User: The target is a bacterial DUF7662 domain-containing protein: MSKYDPLRDHLAELGKETLTMTFSEVGRCVGGLPKSSEIHRAWWANEANPHGHVQARAWMDAGYAAEPDMARRRVTFRKVGR

The starting nanobody, numbered sequentially along its chain, is: QVQLQESGGGLEQPGGSLRLSCATSGVSDSIIYLGWYRQAPGKQRELVATFLGGVTENYADFVEGRFTISRDNAKNTVYLQMNGLRPEDTAVYYCHAYLFYAGSGSSVRYWGQGTQVTVSS

Folding the sequences together gives this model.
């Protein structure tokens, strides 16, 4: 029951090999993004630790890795194997 | 409270067209999804097309540009224009709302009763 669960669901249900979303679109999906997501590339890090980034768990649980483009304020989610 | 009522299904020939309508009520809060899913016999329900965040159109790959989602906010209605119909589009089509309630912090999915689309082979 994470704020980011709708992003996990969106990625899993569309199931595309890659999906590019603006930061604004991600925010609309999850009820807003914190400022750090738009300032720090590290916010989008693909870290799989037990108490790590709850946002990263959303896309990683759906089977994706995030590739942010901070200059264009968008992120590409790429399906990683199984 | 939230009600979704589909109409517009029917029998069509391959290559034909149908327009599905979904009358909505109670869909005034934060929208995660508003759109269409389908379920064919023996298969799992699958996303067809949705408005992400109430705004951004998203389509399943199998749509291949043949279907268009739209909405008329004055009529509280969501549409699915289905062109180039194929036998594999045969399914029950469901209107779907996935809403976020800030007060409770909950996300809830709502489903219409479905409308049958049948494309003869």
């Amino acid at each position: 029951m994470s704020k980011y669960d709708p992003l996990r669901d969106h990625l899993a249900e569309l199931g595309k090999e890659t999906l590019t979303m603006t930061f604004s679109e991600v925010g609309r999906c999850v009820g807003g993004l914190p400022k750090s997501s738009e300032i720090h590339r590290a916010w989008w890090a693909n870290e799989a630790n037990p108490h790590g980034h709850v946002q990263a768990r959303a896309w990683m649980d759906a089977g994706y890795a995030a590739e942010p483009d901070m200059a264009r304020r968008r992120v590409t989610f790429r399906k990683v194997g199984r | 409270q939230v009600q979704l009522q589909e109409s517009g299904g029917g029998l069509e020939q391959p290559g034909g067209s149908l327009r599905l309508s979904c009358a909505t009520s109670g869909v005034s809060d934060s929208i995660i999804y508003l759109g269409w899913y389908r379920q064919a016999p023996g298969k799992q329900r699958e996303l067809v097309a949705t408005f992400l965040g109430g705004v951004t159109e998203n389509y399943a790959d199998f749509v291949e540009g043949r279907f268009t989602i739209s909405r008329d906010n004055a009529k509280n209605t969501v549409y699915l224009q289905m062109n180039g119909l194929r036998p594999e589009d045969t399914a029950v089509y469901y209107c779907h709302a996935y809403l976020f309630y800030a007060g409770s912090g909950s996300s809830v999915r709502y489903w219409g009763q479905g409308t049958q689309v049948t494309v003869s082979s």

Advisor: Every structure and change in binding described here is a model's prediction, with no measurement behind it.

User: The first mutant is L to G at position 52, in the binder's CDR2, where the leucine rests against target H10 and C29. Would it bind less well than the starting design?

Advisor: Yes, far less well in the prediction, and it has no reliable bound pose. Glycine removes the whole side chain, probably leaving a gap over those two residues. The starting design remains the incumbent, the best so far and the base for the next mutant.

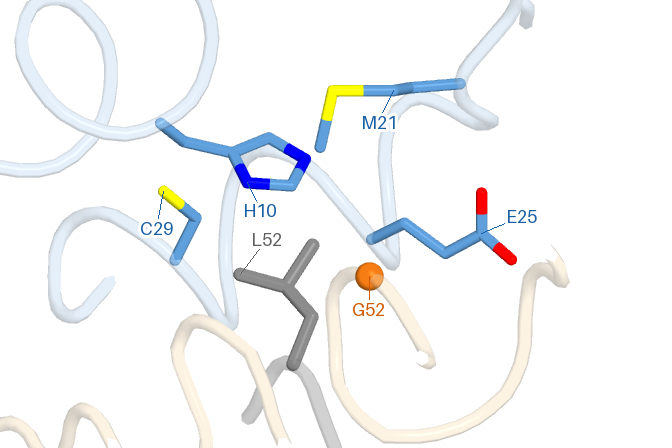
L to G at position 52, with the old side chain gray, the new residue orange, and target H10, M21, E25 and C29 blue. Only one of the repeated predictions is pictured each time, with dashes for its possible hydrogen bonds; the text counts only contacts that most of the models share.

User: Binder R109, in CDR3, forms salt bridges with target D9 and E13. Is R to K at position 109 favourable or unfavourable?

Advisor: Strongly unfavourable, as modelled, with no convincing placement on the target. Lysine keeps the charge but may be unable to span two carboxylates as arginine's broad guanidinium group can.

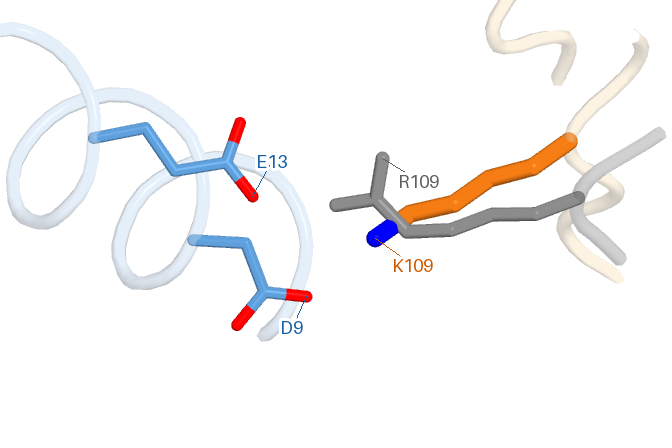
R to K at position 109, beside target D9 and E13.

User: In CDR2, N58 lies against target H10 and L14. Is binding lost with N to L at position 58?

Advisor: Yes, predicted binding declines sharply, and the pose becomes uncertain. Leucine is similar in size, so the polarity or flat shape of the amide may matter.

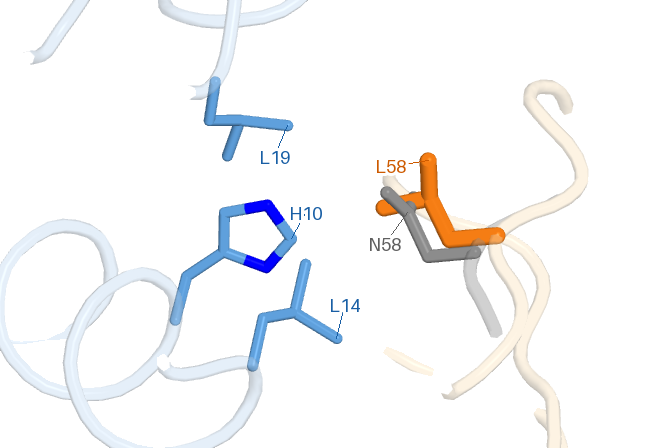
N to L at position 58, near target H10, L14 and L19.

User: Y98, in CDR3, leans on target D9 and hydrogen bonds to it. Does Y to K at position 98 reduce affinity?

Advisor: Yes, computed affinity falls steeply, and no dependable complex emerges. Lysine could in principle pair with aspartate, but that apparently cannot make up for the ring and hydroxyl.

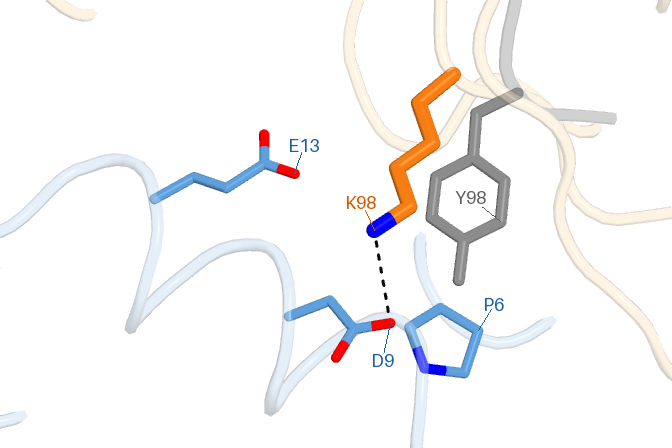
Y to K at position 98, with target P6, D9 and E13.

User: I32, in CDR1, sits against target P6. Would the mutant with I to N at position 32 bind less well than the incumbent?

Advisor: Yes, it is expected to bind much less well, and its position on the target is unresolved. A polar amide is probably a poor partner for proline's nonpolar ring.

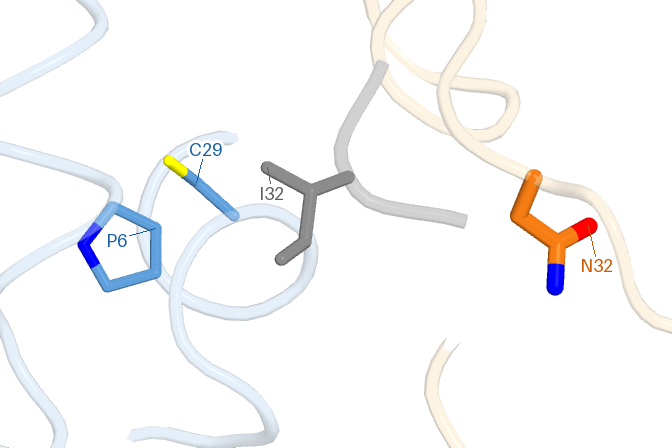
I to N at position 32, laid onto the earlier design's pose near target P6 and C29.

User: F100, in CDR3, has no consistent contact with the target. State whether F to H at position 100 is favourable or unfavourable.

Advisor: Favourable in the prediction, and this mutant becomes the incumbent. The histidine just grazes target G31. A smaller, polar ring may suit the backbone there, though so faint a contact explains little.

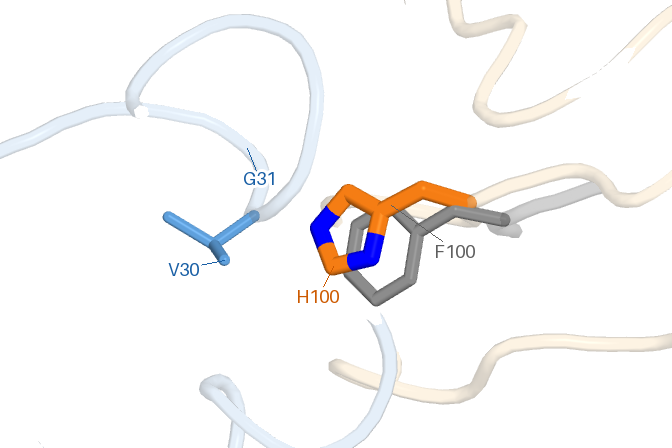
F to H at position 100, beside target V30 and G31.

User: T56, in CDR2, touches target E25 and hydrogen bonds to it. Is binding lost with T to R at position 56?

Advisor: Yes, modelled binding declines. The arginine lies along target E25, forms a salt bridge with it and hydrogen bonds to the backbone of target T20. These contacts do not explain the decline, although fixing a long, flexible side chain in place may carry a cost.

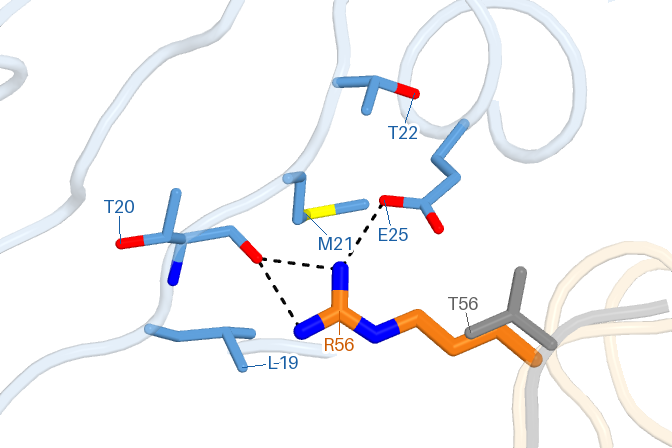
T to R at position 56, with target residues including T20 and E25.

User: Y33, in CDR1, both presses on target H10 and hydrogen bonds to it. Does Y to F at position 33 reduce affinity?

Advisor: Yes, predicted affinity decreases. The ring still meets target H10, but the hydrogen bond is gone, which suggests that the hydroxyl contributes.

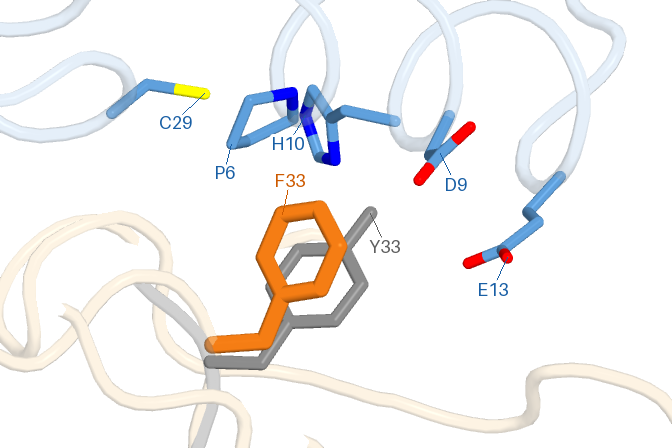
Y to F at position 33, with target H10 and nearby residues.

User: Would N to W at position 58, replacing the asparagine against target H10 and L14, give weaker binding than the incumbent's?

Advisor: Yes, far weaker by prediction, with no trustworthy pose. The large indole may not fit the space that asparagine occupies.

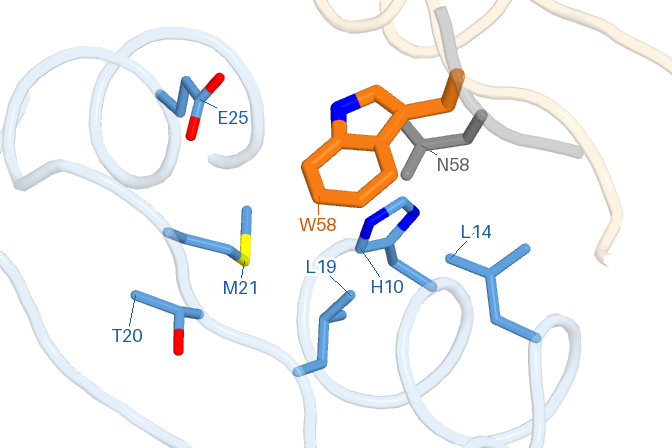
N to W at position 58, among target residues including H10, L14 and M21.

User: Is T to L at position 56, replacing the threonine that hydrogen bonds to target E25, favourable or unfavourable?

Advisor: Very unfavourable, as computed, and the binder finds no clear seat. Leucine's side chain cannot hydrogen bond, and it would probably put nonpolar bulk beside a charged group.

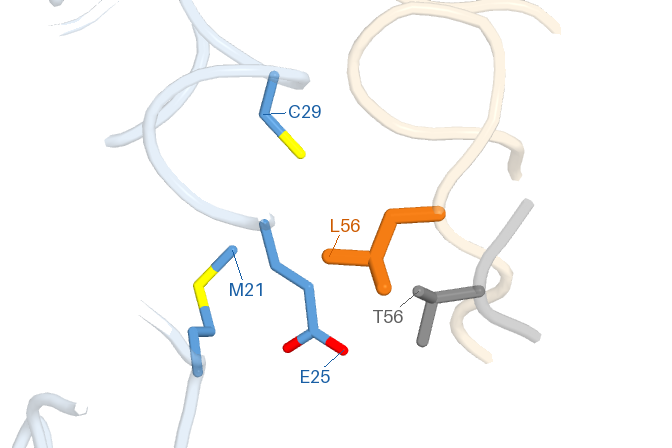
T to L at position 56, near target M21, E25 and C29.

User: Is binding lost with R to G at position 109, where the arginine pairs with target D9 and E13?

Advisor: Yes, expected binding drops heavily, and the arrangement of the complex is in doubt. Glycine can form neither salt bridge. Together with the lysine mutant, this suggests that the site depends on arginine in particular.

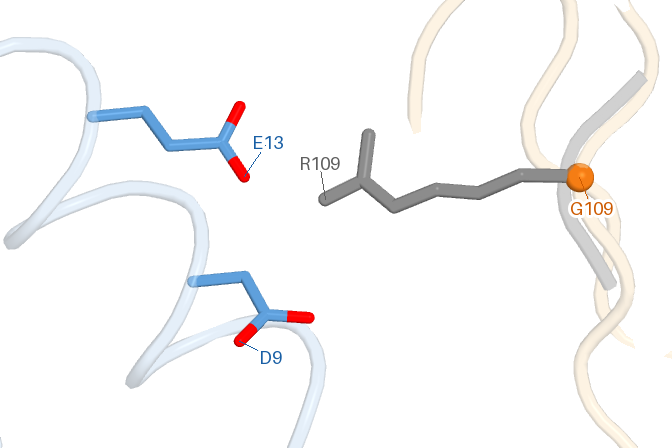
R to G at position 109, laid onto the earlier design's pose beside target D9 and E13.

User: Does N to D at position 58, at the contact with target H10 and L14, reduce affinity?

Advisor: Yes, modelled affinity decreases greatly, without a credible pose. Aspartate keeps nearly the same shape but adds a charge and loses a hydrogen bond donor. With leucine and tryptophan also faring badly, the site seems to prefer a compact, neutral, polar group.

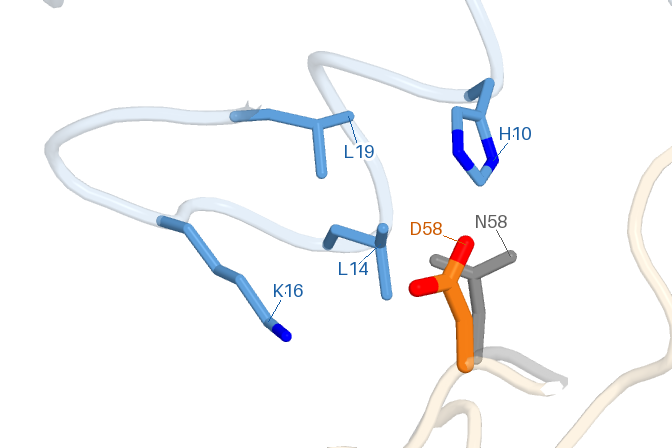
N to D at position 58, with target H10, L14, K16 and L19.

User: Would the mutant with L to N at position 52, where leucine covers target H10 and C29, bind less well than the incumbent?

Advisor: Yes, the prediction is much poorer binding and no settled pose. Asparagine retains much of the bulk that glycine lacks, so nonpolar character probably matters here too.

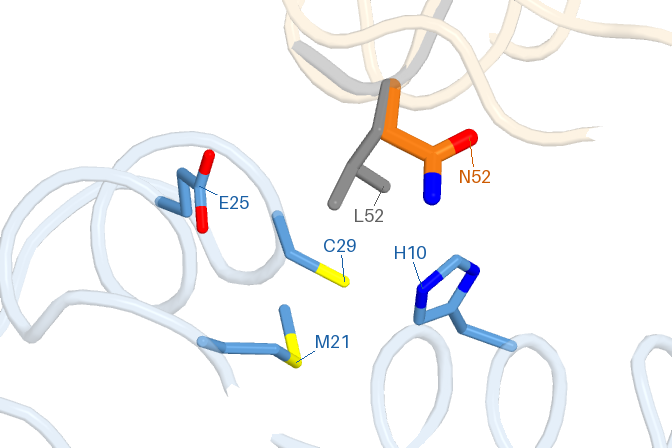
L to N at position 52, laid onto the earlier design's pose near target H10, M21, E25 and C29.

User: S107, in CDR3, lightly brushes target P6. State whether S to T at position 107 is favourable or unfavourable.

Advisor: Favourable, according to the model, so T107 joins H100 in the new incumbent. The contact with target P6 stays marginal and does not account for the gain. The branched side chain might steady the loop.

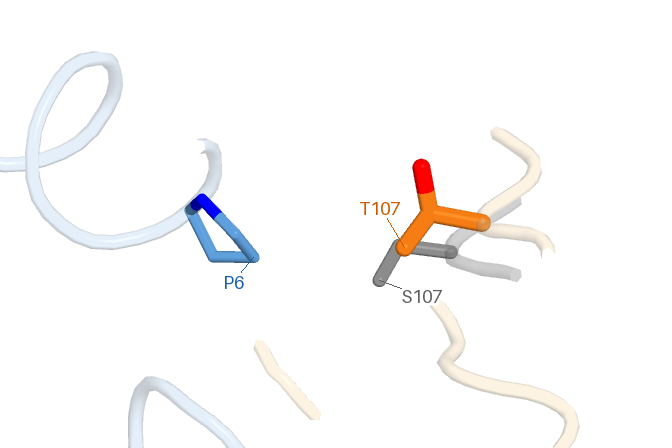
S to T at position 107, beside target P6.

User: In this incumbent, binder T56 only skims target E25. Is binding lost with T to R at position 56 now?

Advisor: Yes, computed binding declines here too. Arginine again rests on target E25, forms the salt bridge and hydrogen bonds to the target T20 backbone. Elsewhere, binder framework residue L47 loses its contact with target L14, though that need not be the cause.

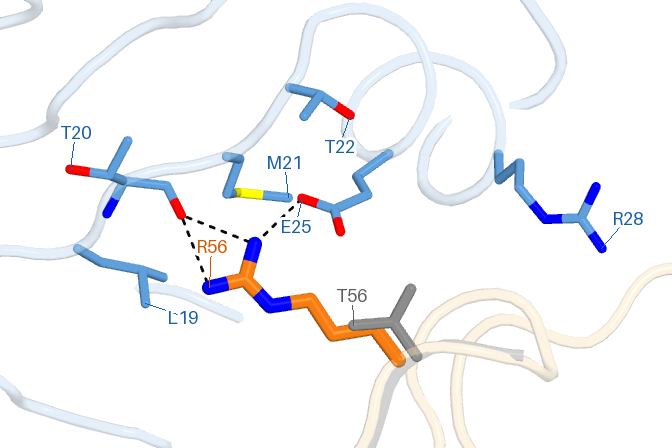
T to R at position 56, with target residues including T20, E25 and R28.

User: G53, in CDR2, makes glancing contact with target R28. Does G to A at position 53 reduce affinity?

Advisor: Yes, affinity is predicted to decrease, even though alanine makes fuller contact with target R28. The added methyl may crowd this spot, or the loop may need glycine's backbone freedom.

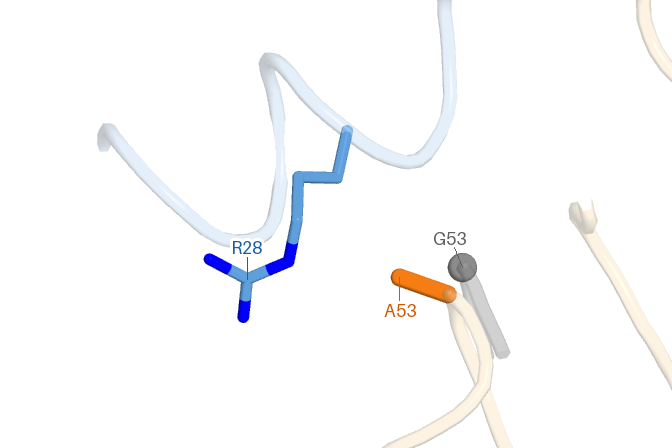
G to A at position 53, beside target R28.

User: Would L to F at position 52, replacing the leucine on target H10 and C29, weaken binding relative to the incumbent?

Advisor: Yes, by a wide margin in the model. Phenylalanine keeps both contacts and also reaches target M21 and E25, so lost contacts are no explanation. The ring may be too bulky for a site that suits a medium-sized nonpolar group.

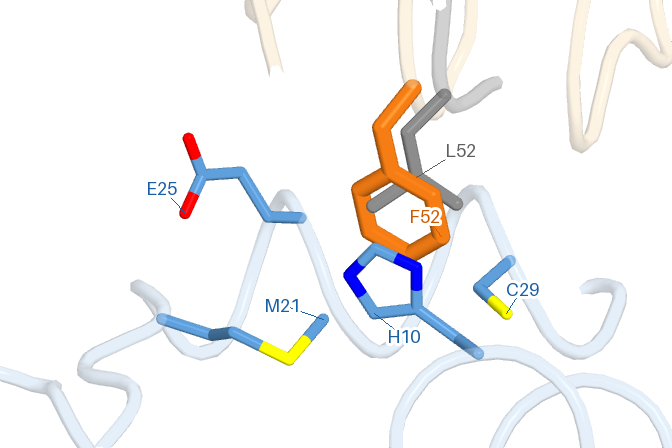
L to F at position 52, among target H10, M21, E25 and C29.

User: S106, in CDR3, makes no lasting contact with the target. Is S to G at position 106 favourable or unfavourable?

Advisor: Favourable, as predicted, and the replacement is carried into the incumbent. Glycine only brushes target M1, while the contact between binder L47 and target L14 disappears. The contacts leave the gain unexplained, but glycine may let the loop turn more easily.

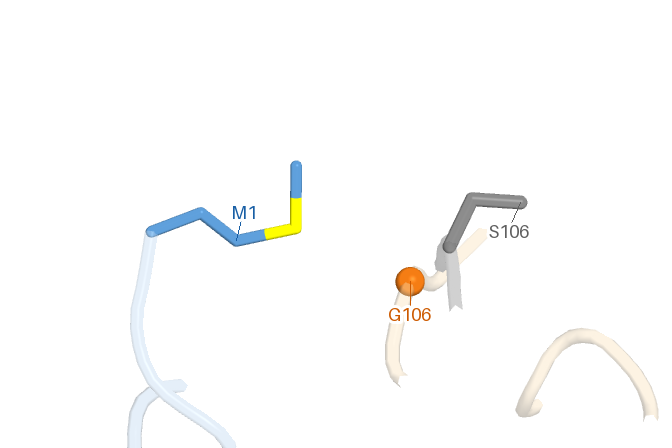
S to G at position 106, near target M1.

User: Binder T56 once more rests on target E25 and hydrogen bonds to it. Is binding lost with T to R at position 56 in this background?

Advisor: Yes, predicted binding declines. Arginine makes the same contact and salt bridge with target E25, and the same hydrogen bond to the target T20 backbone. The repeated result suggests that compact threonine suits this site better, whatever the changes at positions 106 and 107.

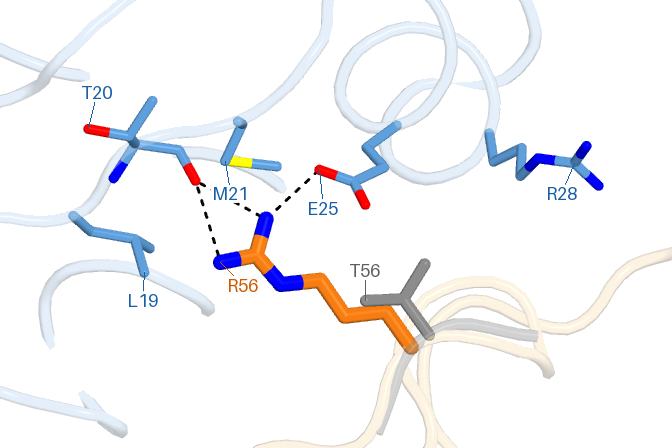
T to R at position 56, near target L19, T20, M21, E25 and R28.

User: Which design is best overall?

Advisor: It is the one with three CDR3 replacements: F to H at position 100, S to G at position 106 and S to T at position 107. It is predicted to bind far better than the starting design, with a confidently modelled interface. Its sequence is: QVQLQESGGGLEQPGGSLRLSCATSGVSDSIIYLGWYRQAPGKQRELVATFLGGVTENYADFVEGRFTISRDNAKNTVYLQMNGLRPEDTAVYYCHAYLHYAGSGGTVRYWGQGTQVTVSS

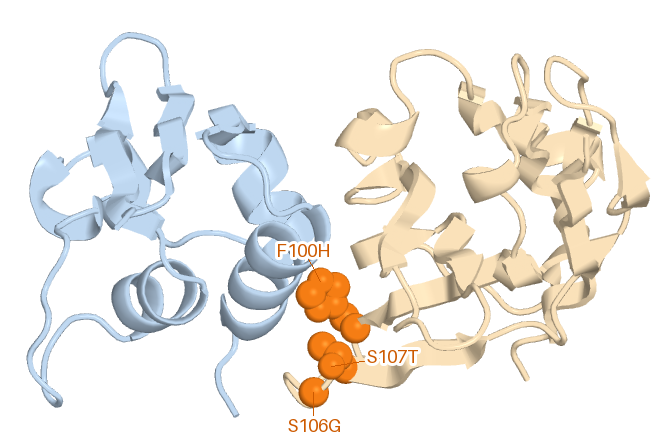
The final complex, with the target pale blue, the binder pale orange and the side chains that differ from the start as orange spheres.

User: What does this target want from a binder?

Advisor: On the target's acidic D9 and E13, the predictions favour arginine at binder position 109 to bridge both, and tyrosine at 98 to hydrogen bond to D9 and cover target P6. Around target H10, they favour a tyrosine with its hydroxyl at 33, a medium-sized nonpolar leucine at 52 and a neutral asparagine at 58. They also prefer nonpolar isoleucine at 32 against target P6, a small hydroxyl-bearing threonine at 56 for target E25, and glycine at 53.

Binder Y37 also contacts target E13, binder V55 meets target R28, and binder Y59 and D61 engage target K16, but no mutant tests these positions.

The predicted gains come from CDR3 positions that start with little or no contact: glycine at 106, threonine at 107 and histidine at 100. In the final complex, that histidine hydrogen bonds to the backbone of target C29 and G31 and rests on target V30 and G31.

The predictions argue against lysine at 98 or 109, glycine at 52 or 109, asparagine at 32 or 52, negative charge or nonpolar bulk at 58, and larger side chains at 52, 53 or 56, even when they add contacts.